Designing a minibinder against a DUF1569 domain-containing protein

The surface covered by the binder is a helix and its neighbouring loops, where exposed hydrophobic side chains lie among positively charged ones. It belongs to a DUF1569 domain-containing protein from the Bacteroidota/Chlorobiota group, and the sequence shown may be just one domain. The binder has 74 residues in four helices. All structures and binding outcomes here are computed predictions, with nothing measured in the laboratory.

Target: MSGGATGFFHYHFSDRNNAKRVLNFSNLQEALNELDKIEKAAELQIAGDWSLYQNLIHCTQSIEFSLLGYPENKPKLFQNTIGKLVFHKFEGQGYMRHNRNEPIPKAPEIIKNGDIKEAFTKLRKTISDFEKFQGNLAPHFAYGVLTKAEYTKAHAFHLADHFSAMDYKI

Starting binder: MTREEEHRRAARAFLREVERARSPEAEGRAAVRLLRKVMEIEGDDSPETRADLREFLRVYIDDERLVDRFMALL

This is the structural model for those sequences.
């Protein structure tokens, strides 16, 4: 009879966010490597309501806002308690799970289908811009103020979660 | 005590409880205590706020039936 303390949390595992695979990134280079594979893939399958284009542009927006400022932030108290607790949990486990088809609050709407080649190019450039950036990063809309190292993890986790909804055969 | 101090105290208490939890139900009860305190401090029970609290529960609890039960306690 199972139910001992050792297996308790792992026994209750489920894939609530409809991911097609398990994907974990420790850094943004791993995300770039996976992005290359996705772009070259044949027969890409994507879970959820968002197209490939929408996923790529949403990820781009998230990273751009870390440089420029988010359009709307959660209240400071949310950021300093709920937000930090969530980030702490993700940091400890090495990945996140979230509602992947929820837009960033007040972000520009994203058309369903646009120029895919341009979208891949833009996401790569945006990741590069973030990595090279040496100034003051804007507070994350949910987590609040993060260091560059913490933001790198946050972006890596977010990219991994979106890419985990995508599967392909090579 | 300021609202910020109340939030920090509640967050620290939650972290201690979760570290000692031995079941998803115990983690969920710890989360409910935290989230009730957050709602009390902010005075906010809007649908938008409740959606955010549900996502917080999902960070710790994989079982949707358990999430539903805990949301009902808020």
């Amino acid at each position: 009879m199972s139910g001992g303390a050792t297996g308790f949390f792992h026994y209750h595992f489920s894939d609530r966010n409809n991911a097609k695979r398990v994907l974990n990134f420790s850094n943004l280079q791993e995300a770039l490597n996976e992005l290359d594979k996705i772009e070259k893939a044949a027969e890409l399958q994507i879970a959820g309501d968002w197209s490939l284009y929408q996923n790529l542009i949403h990820c781009t927006q998230s990273i751009e806002f870390s440089l420029l400022g988010y359009p709307e932030n959660k209240p400071k108290l949310f950021q300093n308690t709920i937000g930090k607790l969530v980030f702490h949990k993700f940091e400890g486990q090495g990945y996140m799970r979230h509602n992947r088809n929820e837009p960033i609050p007040k972000a520009p709407e994203i058309i369903k289908n646009g120029d895919i080649k341009e979208a891949f190019t833009k996401l790569r450039k945006t990741i590069s811009d973030f990595e090279k950036f040496q100034g003051n990063l804007a507070p994350h809309f949910a987590y609040g103020v993060l260091t560059k190292a913490e933001y790198t993890k946050a972006h890596a986790f977010h990219l991994a979660d979106h890419f985990s909804a995508m599967d392909y055969k090579i | 005590m300021t609202r910020e101090e109340e939030h920090r105290r509640a967050a620290r208490a939650f972290l201690r409880e979760v570290e000692r939890a031995r079941s998803p139900e115990a983690e969920g009860r710890a989360a409910v205590r935290l989230l009730r305190k957050v709602m009390e401090i902010e005075g906010d029970d809007s649908p938008e706020t409740r959606a955010d609290l549900r996502e917080f529960l999902r960070v710790y609890i994989d079982d949707e039936r358990l999430v539903d039960r805990f949301m009902a306690l808020l």

Each step mutates the template, meaning the best design so far, and is judged against it. Mutations made together share one outcome, so their separate effects can only be inferred. Residues belong to the binder unless marked as the target's.

Step 1. Problem: In helix 1, L15 rests on target L85; in helix 3, Y60 lies against target K89. How do L15M and Y60F affect recognition of the target? Solution: Predicted recognition suffers greatly, and the template stays. Both new residues keep those partners, but the binder shifts, bringing F60 and F14 against target F8 and F9, and V18 against target F8. The more flexible methionine or the missing tyrosine hydroxyl may favor this different seating.

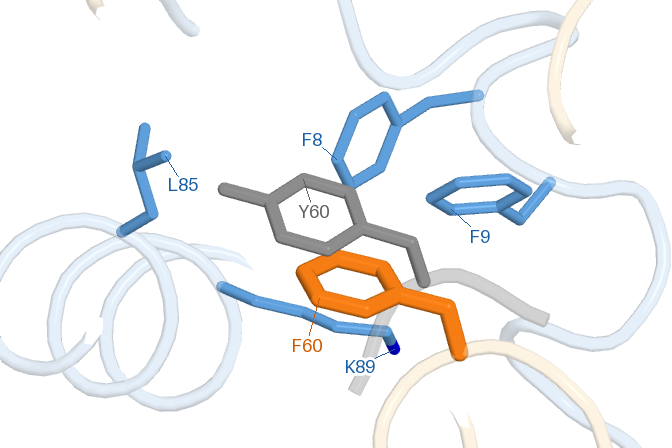
Y60F beside target F8, F9, L85 and K89; close-ups show old side chains in gray, new ones in orange and target residues in blue. Here and below, any dashes link polar atoms that lie close in one sampled model; the text goes by what most predictions agree on, which may be fewer bonds.

Step 2. Problem: F14 in helix 1 touches target L85, while R58 in helix 3 hydrogen-bonds to the backbone of target R16, close to its like charge. With F14I and R58L, is binding up, down or flat? Solution: Far down in the prediction, so neither is kept. I14 has no consistent partner and L58 only grazes target R16. The binder moves, and H7 loses target L77 and T81. Isoleucine may be too short to replace the aromatic ring.

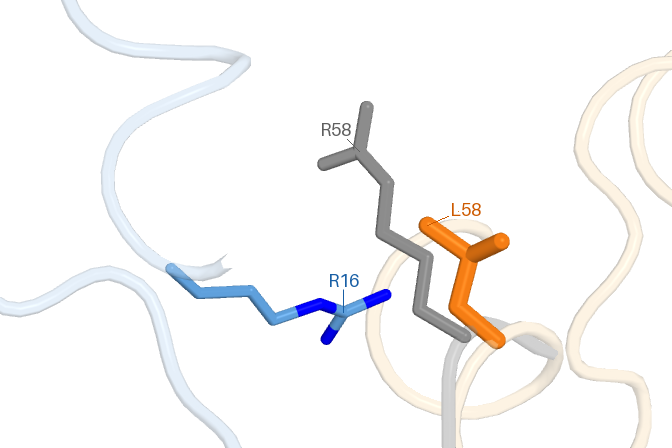
R58L beside target R16.

Step 3. Problem: L15 contacts target L85, and L34 in helix 2 just brushes target I82 and L85. Should L15I and L34F go into affinity maturation? Solution: No; they seem to undermine modelled binding severely. I15 still meets target L85, and F34 now presses on both target I82 and L85. These contacts do not explain the decline, though a branched isoleucine or a bulky ring could disturb how the binder's helices fit together.

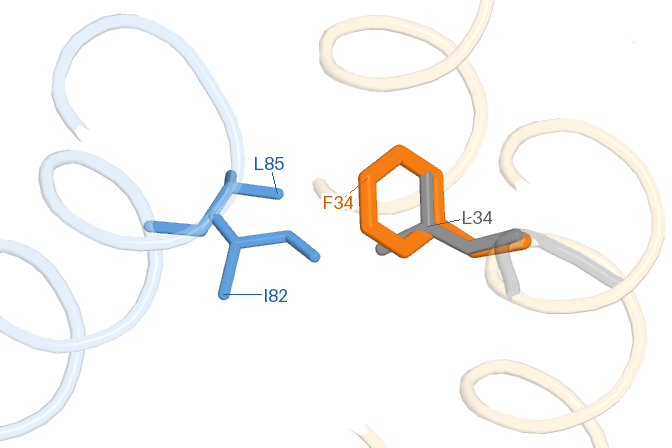
L34F near target I82 and L85, with the old binder overlaid on the new pose.

Step 4. Problem: R3 in helix 1 lies on target L77, and I61, in the loop after helix 3, has no regular partner. Do R3M and I61D help or hurt? Solution: They are predicted to hurt badly and are dropped. M3 lets go of target L77, D61 meets target F8, and the binder repositions. A carboxylate is a poor match for a nonpolar ring, and removing isoleucine might also loosen the binder's own core.

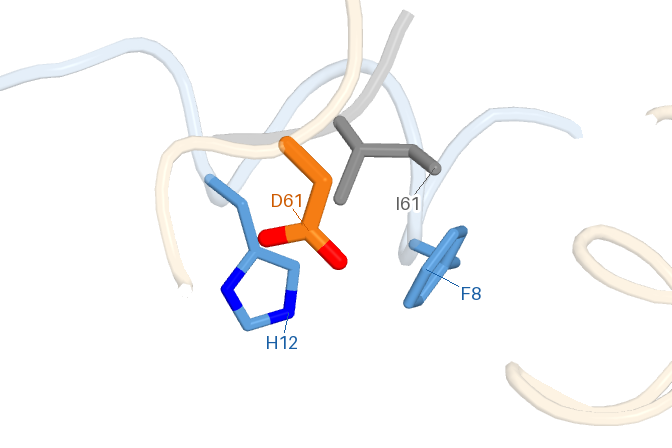
I61D near target F8 and H12.

Step 5. Problem: In helix 3, L53 makes no lasting target contact, and R58 sits against the equally positive target R16. What do L53Y and R58E do to recognition? Solution: Predicted recognition improves, and this becomes the template. Y53 has no steady partner either, but the binder shifts so that E58, along with E64 and V67 in helix 4, reaches target F13. Relief of charge repulsion may allow this, although the tyrosine could contribute indirectly.

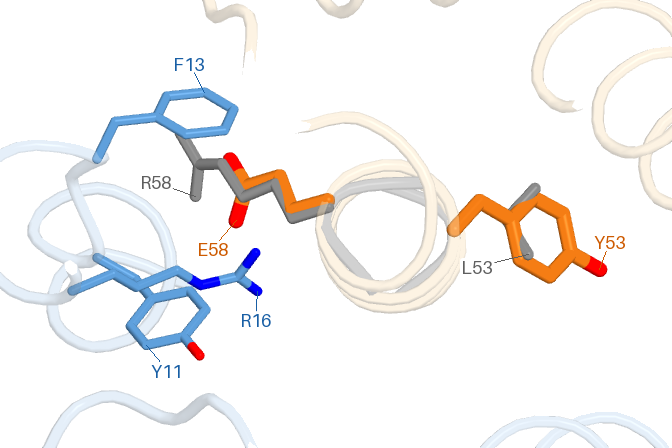
R58E and L53Y with target Y11, F13 and R16, the old binder overlaid on the new pose.

Step 6. Problem: E42 in helix 2 skims target L77, while V59 in helix 3 nestles among target V86, K89 and F90. Up, down or flat for E42V with V59D? Solution: Computed binding is sharply down, and the template stands. The variant cannot be placed reliably on the target, so its contacts are unknown. A likely cause is the cost of stripping water from an aspartate in a largely hydrophobic site.

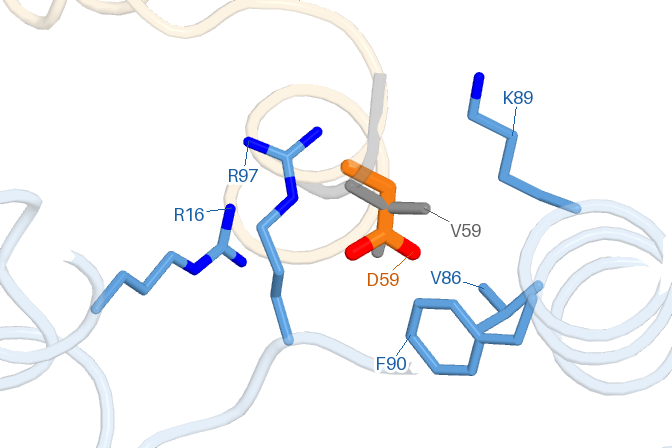
V59D near target V86, K89 and F90, with the variant overlaid on the template's pose.

Step 7. Problem: In helix 3, D52 forms a salt bridge with target K74 and touches target F78, while E55 grazes target F8. Do D52A and E55H belong in affinity maturation? Solution: No; predicted binding is much weaker. A52 retains target F78 without the salt bridge, and H55 only brushes target T6 and G7. Alanine may cover the aromatic ring too sparsely, or histidine may suit the loop poorly; the broken bridge need not be the cause.

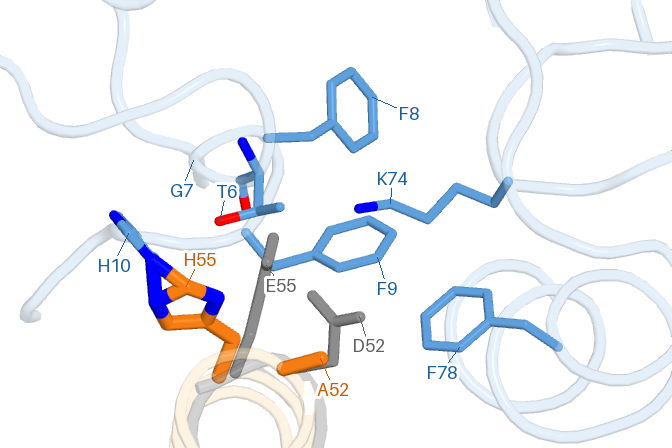
E55H and D52A with target T6, G7, F8, K74 and F78.

Step 8. Problem: E4 in helix 1 makes slight contact with target L77, as does the loop residue D62 with target F13. Do E4S and D62E help or hurt? Solution: They hurt modelled binding and are set aside. S4 remains marginal. The longer E62 forms salt bridges with target R16 and R97, but E58 and V67 lose target F13. Exposed charge pairs may be worth less than the packing given up.

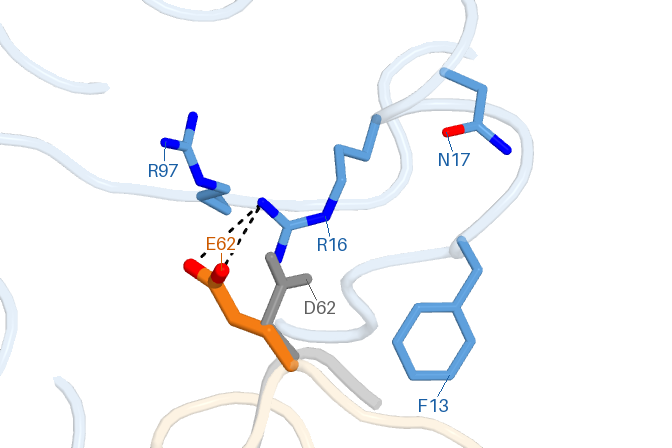
D62E among target F13, R16 and R97.

Step 9. Problem: In helix 3, E48 has no consistent target contact and A51 grazes target A5. How does recognition respond to E48D and A51S? Solution: It looks essentially the same in the prediction, so the template stays. D48 brushes target G3, and S51 has no regular partner. Both positions probably lie at the rim, where modest changes matter little.

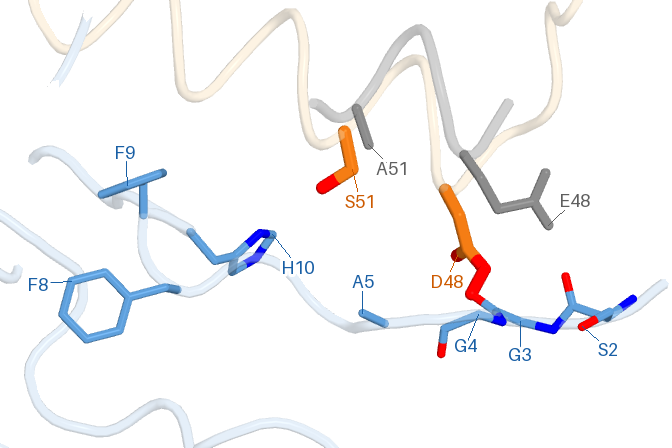
A51S and E48D near target G3, G4 and A5.

Step 10. Problem: D52 pairs with target K74 and rests on target F78, while I61 lightly touches target F13. With D52R and I61M, is binding up, down or flat? Solution: Flat, as computed, and neither is carried forward. R52 loses the salt bridge but keeps target F78, and M61 still grazes target F13. The bridge thus appears dispensable, perhaps because arginine's long chain covers the ring well enough to compensate.

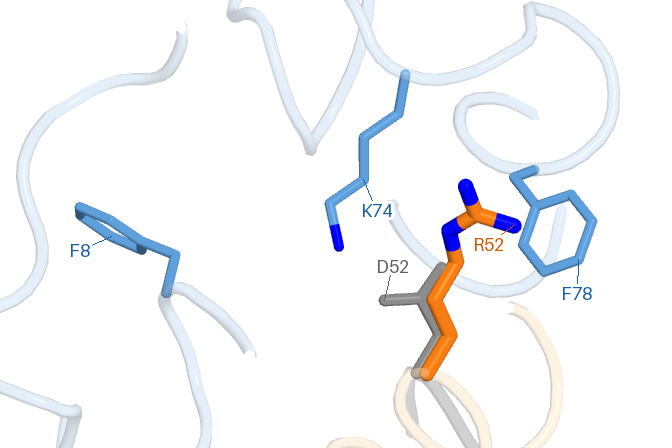
D52R beside target K74 and F78.

Step 11. Problem: Y60 lies along target K89, and E64 against target F13. Should Y60E and E64V enter affinity maturation? Solution: No; binding is expected to weaken greatly. E60 leaves the lysine despite their opposite charges and merely brushes target F8. V64 has no stable contact, and as the binder shifts, E58 and V67 also leave target F13. Tyrosine's broad ring may be needed against the lysine's hydrocarbon stem, though shortening position 64 could matter too.

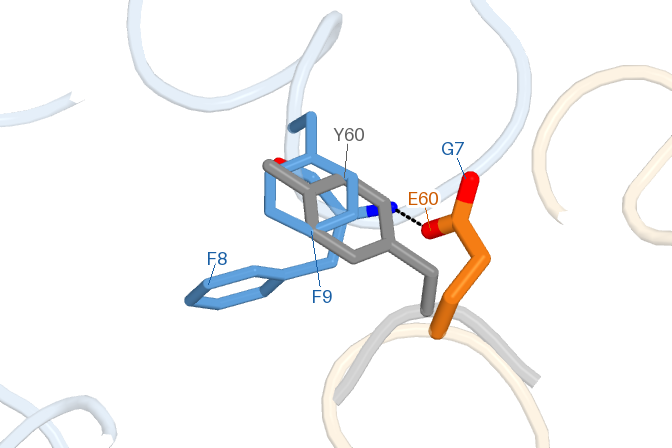
Y60E near target G7, F8 and F9, with the old binder overlaid on the new pose.

Step 12. Problem: E58 touches target F13, and V59 meets target V86, K89 and F90. Do E58L and V59L help or hurt? Solution: Neither, by prediction, and the template is unchanged. Both leucines keep the same partners, while E4 gains target L77 and V67 loses target F13. Position 59 seems to accept a larger hydrophobic residue, and position 58 seems not to need a negative charge. That also makes F14I the likelier culprit in step 2.

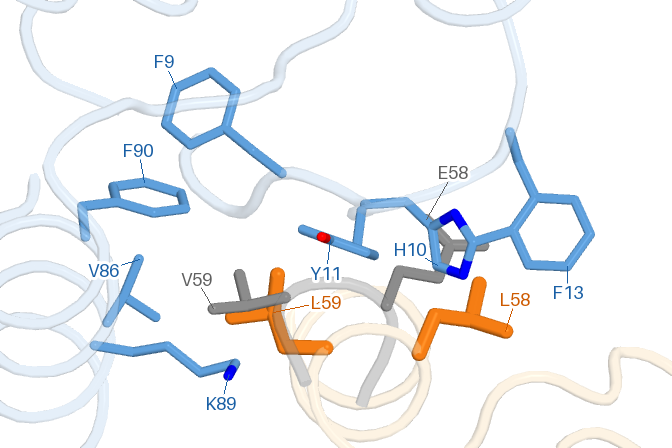
V59L and E58L with target F13, V86, K89 and F90.

Step 13. Problem: In helix 1, H7 contacts target L77 and T81, and A11 contacts target L85. What is the effect of H7S and A11R on recognition? Solution: Predicted recognition improves, giving a new template. S7 touches target N80. R11 hydrogen-bonds to that residue's backbone and stretches across target T81, K84 and L85. Meanwhile L34, L35 and V38 in helix 2 reach target L85, I82 and L77, respectively. Arginine offers a long packing surface tipped with hydrogen-bond donors, and the small serine may make room for it.

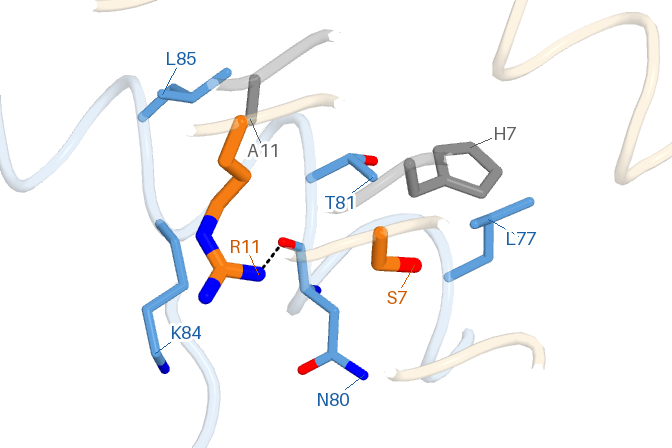
A11R and H7S with target L77, N80, T81, K84 and L85.

Step 14. Problem: R11 bonds to the backbone of target N80, L15 touches target L85 and H88, D52 pairs with target K74, and E58 now hydrogen-bonds to target H10. Up, down or flat for R11D, L15I, D52N and E58K together? Solution: Far down in the model; all are discarded. D11 retains only target T81 and L85, and I15 loses target H88. N52 still hydrogen-bonds to target K74, while K58 touches target H10 and F13 without a hydrogen bond. Aspartate cannot donate to a backbone carbonyl as arginine can, which is one plausible cause among several.

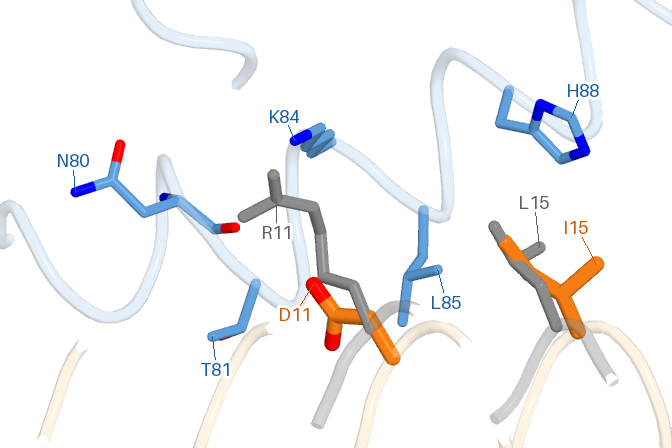
R11D and L15I with target N80, T81, K84, L85 and H88.

Step 15. Problem: R11 spans target N80, T81, K84 and L85, and Y53 now rests on target I82. Should the reversions R11A and Y53L go into affinity maturation? Solution: No; they seem to weaken predicted binding. A11 reaches only target L85, L53 scarcely meets target I82, and S7, L34 and V38 lose contacts. The larger side chains probably help seat the binder, though their shares cannot be separated.

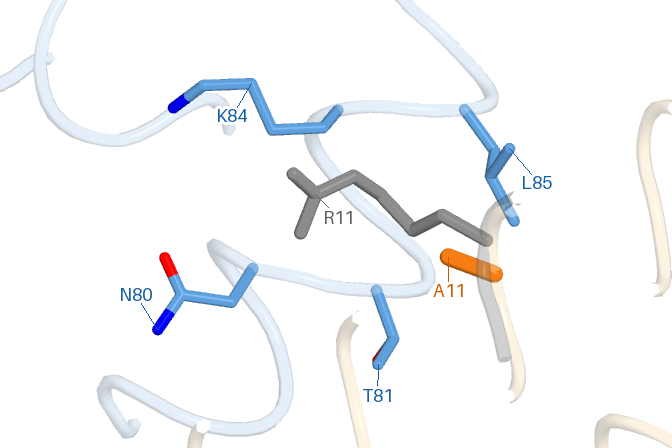
R11A with target N80, T81, K84 and L85.

Step 16. Problem: In helix 3, R54 has no steady partner, E55 bonds to the backbone of target G7, F56 covers target I82, L85 and V86, and V59 meets target V86, K89 and F90. Do R54H, E55N, F56E and V59R help or hurt? Solution: They hurt predicted binding severely and are dropped. No dependable bound arrangement emerges. Charges at 56 and 59 would face hydrophobic target surface, a likely cause that echoes step 6.

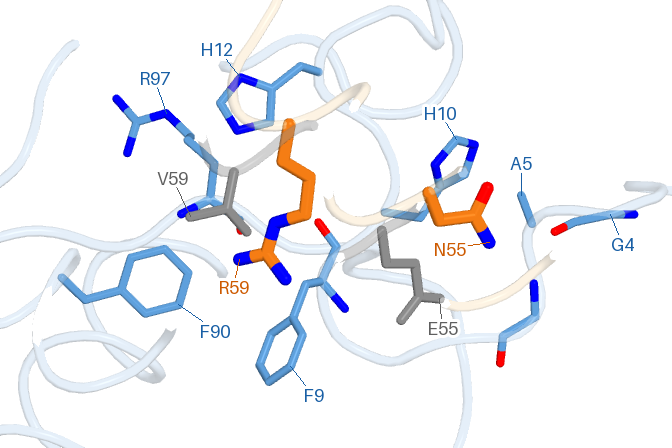
V59R and E55N near target F9, H10, F90 and R97, with the variant overlaid on the template's pose.

Step 17. Problem: In helix 2, R29 has no regular partner and L34 touches target L85. In helix 3, T49 has none either, and E55 lies against target G7, F9 and H10. How do R29E, L34V, T49M and E55Y affect recognition? Solution: Predicted recognition improves, and all four join the template. E29 and V34 make no steady target contact. M49 reaches target P75 and F78, while Y55 settles against target F9 and Y11 and hydrogen-bonds to the backbone of target R97. V38 gains target I82, Y60 gains target L85, and V59 loses target V86. Wider coverage of aromatic surface by methionine and tyrosine plausibly explains the gain.

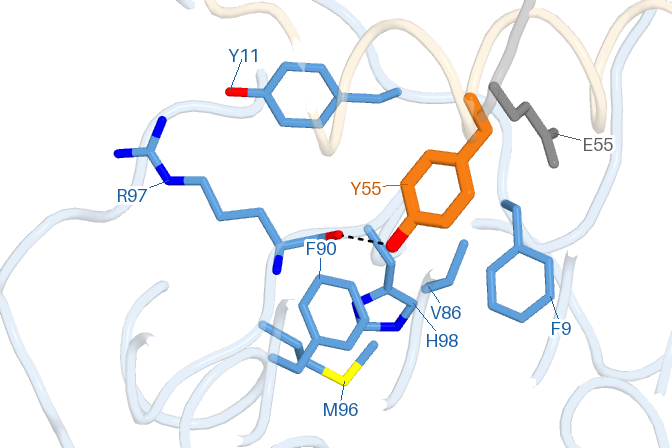
E55Y among target F9, Y11, F90 and R97.

The best design comes from step 17 and carries H7S, A11R, R29E, L34V, T49M, L53Y, E55Y and R58E. Its interface is modelled with confidence, and its predicted binding is far better than the starting binder's.

Final binder: MTREEESRRARRAFLREVERARSPEAEGEAAVRVLRKVMEIEGDDSPEMRADYRYFLEVYIDDERLVDRFMALL

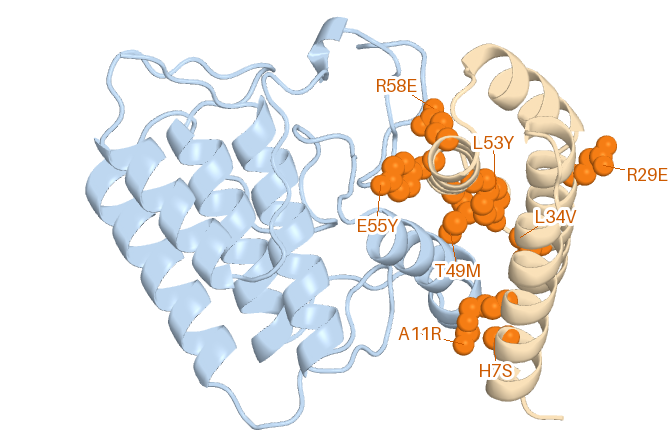
The final complex, with the target in pale blue, the binder in pale orange and side chains that differ from the start as orange spheres.

What does this target want? The predictions favor hydrophobic coverage of its helix: F14, L15 and F56 on target L85; L35, V38, Y53 and F56 on target I82; and valine or leucine at 59 beside target K89 and F90. They favor arginine at 11, accompanied by a small residue at 7, and tyrosine at 60, each of these two large side chains combining packing with a hydrogen bond to the target's backbone. Toward the loops, they favor M49 on target P75 and F78, Y55 on target F9 and Y11, and glutamate or leucine at 58 by target F13.

The predictions argue against charges at 56 or 59, shrinking 11 or 14, replacing L15 or Y60, and probably a positive charge at 58, although each warning rests on combined mutations. Salt bridges appear to count for less here than well-fitted packing and backbone hydrogen bonds.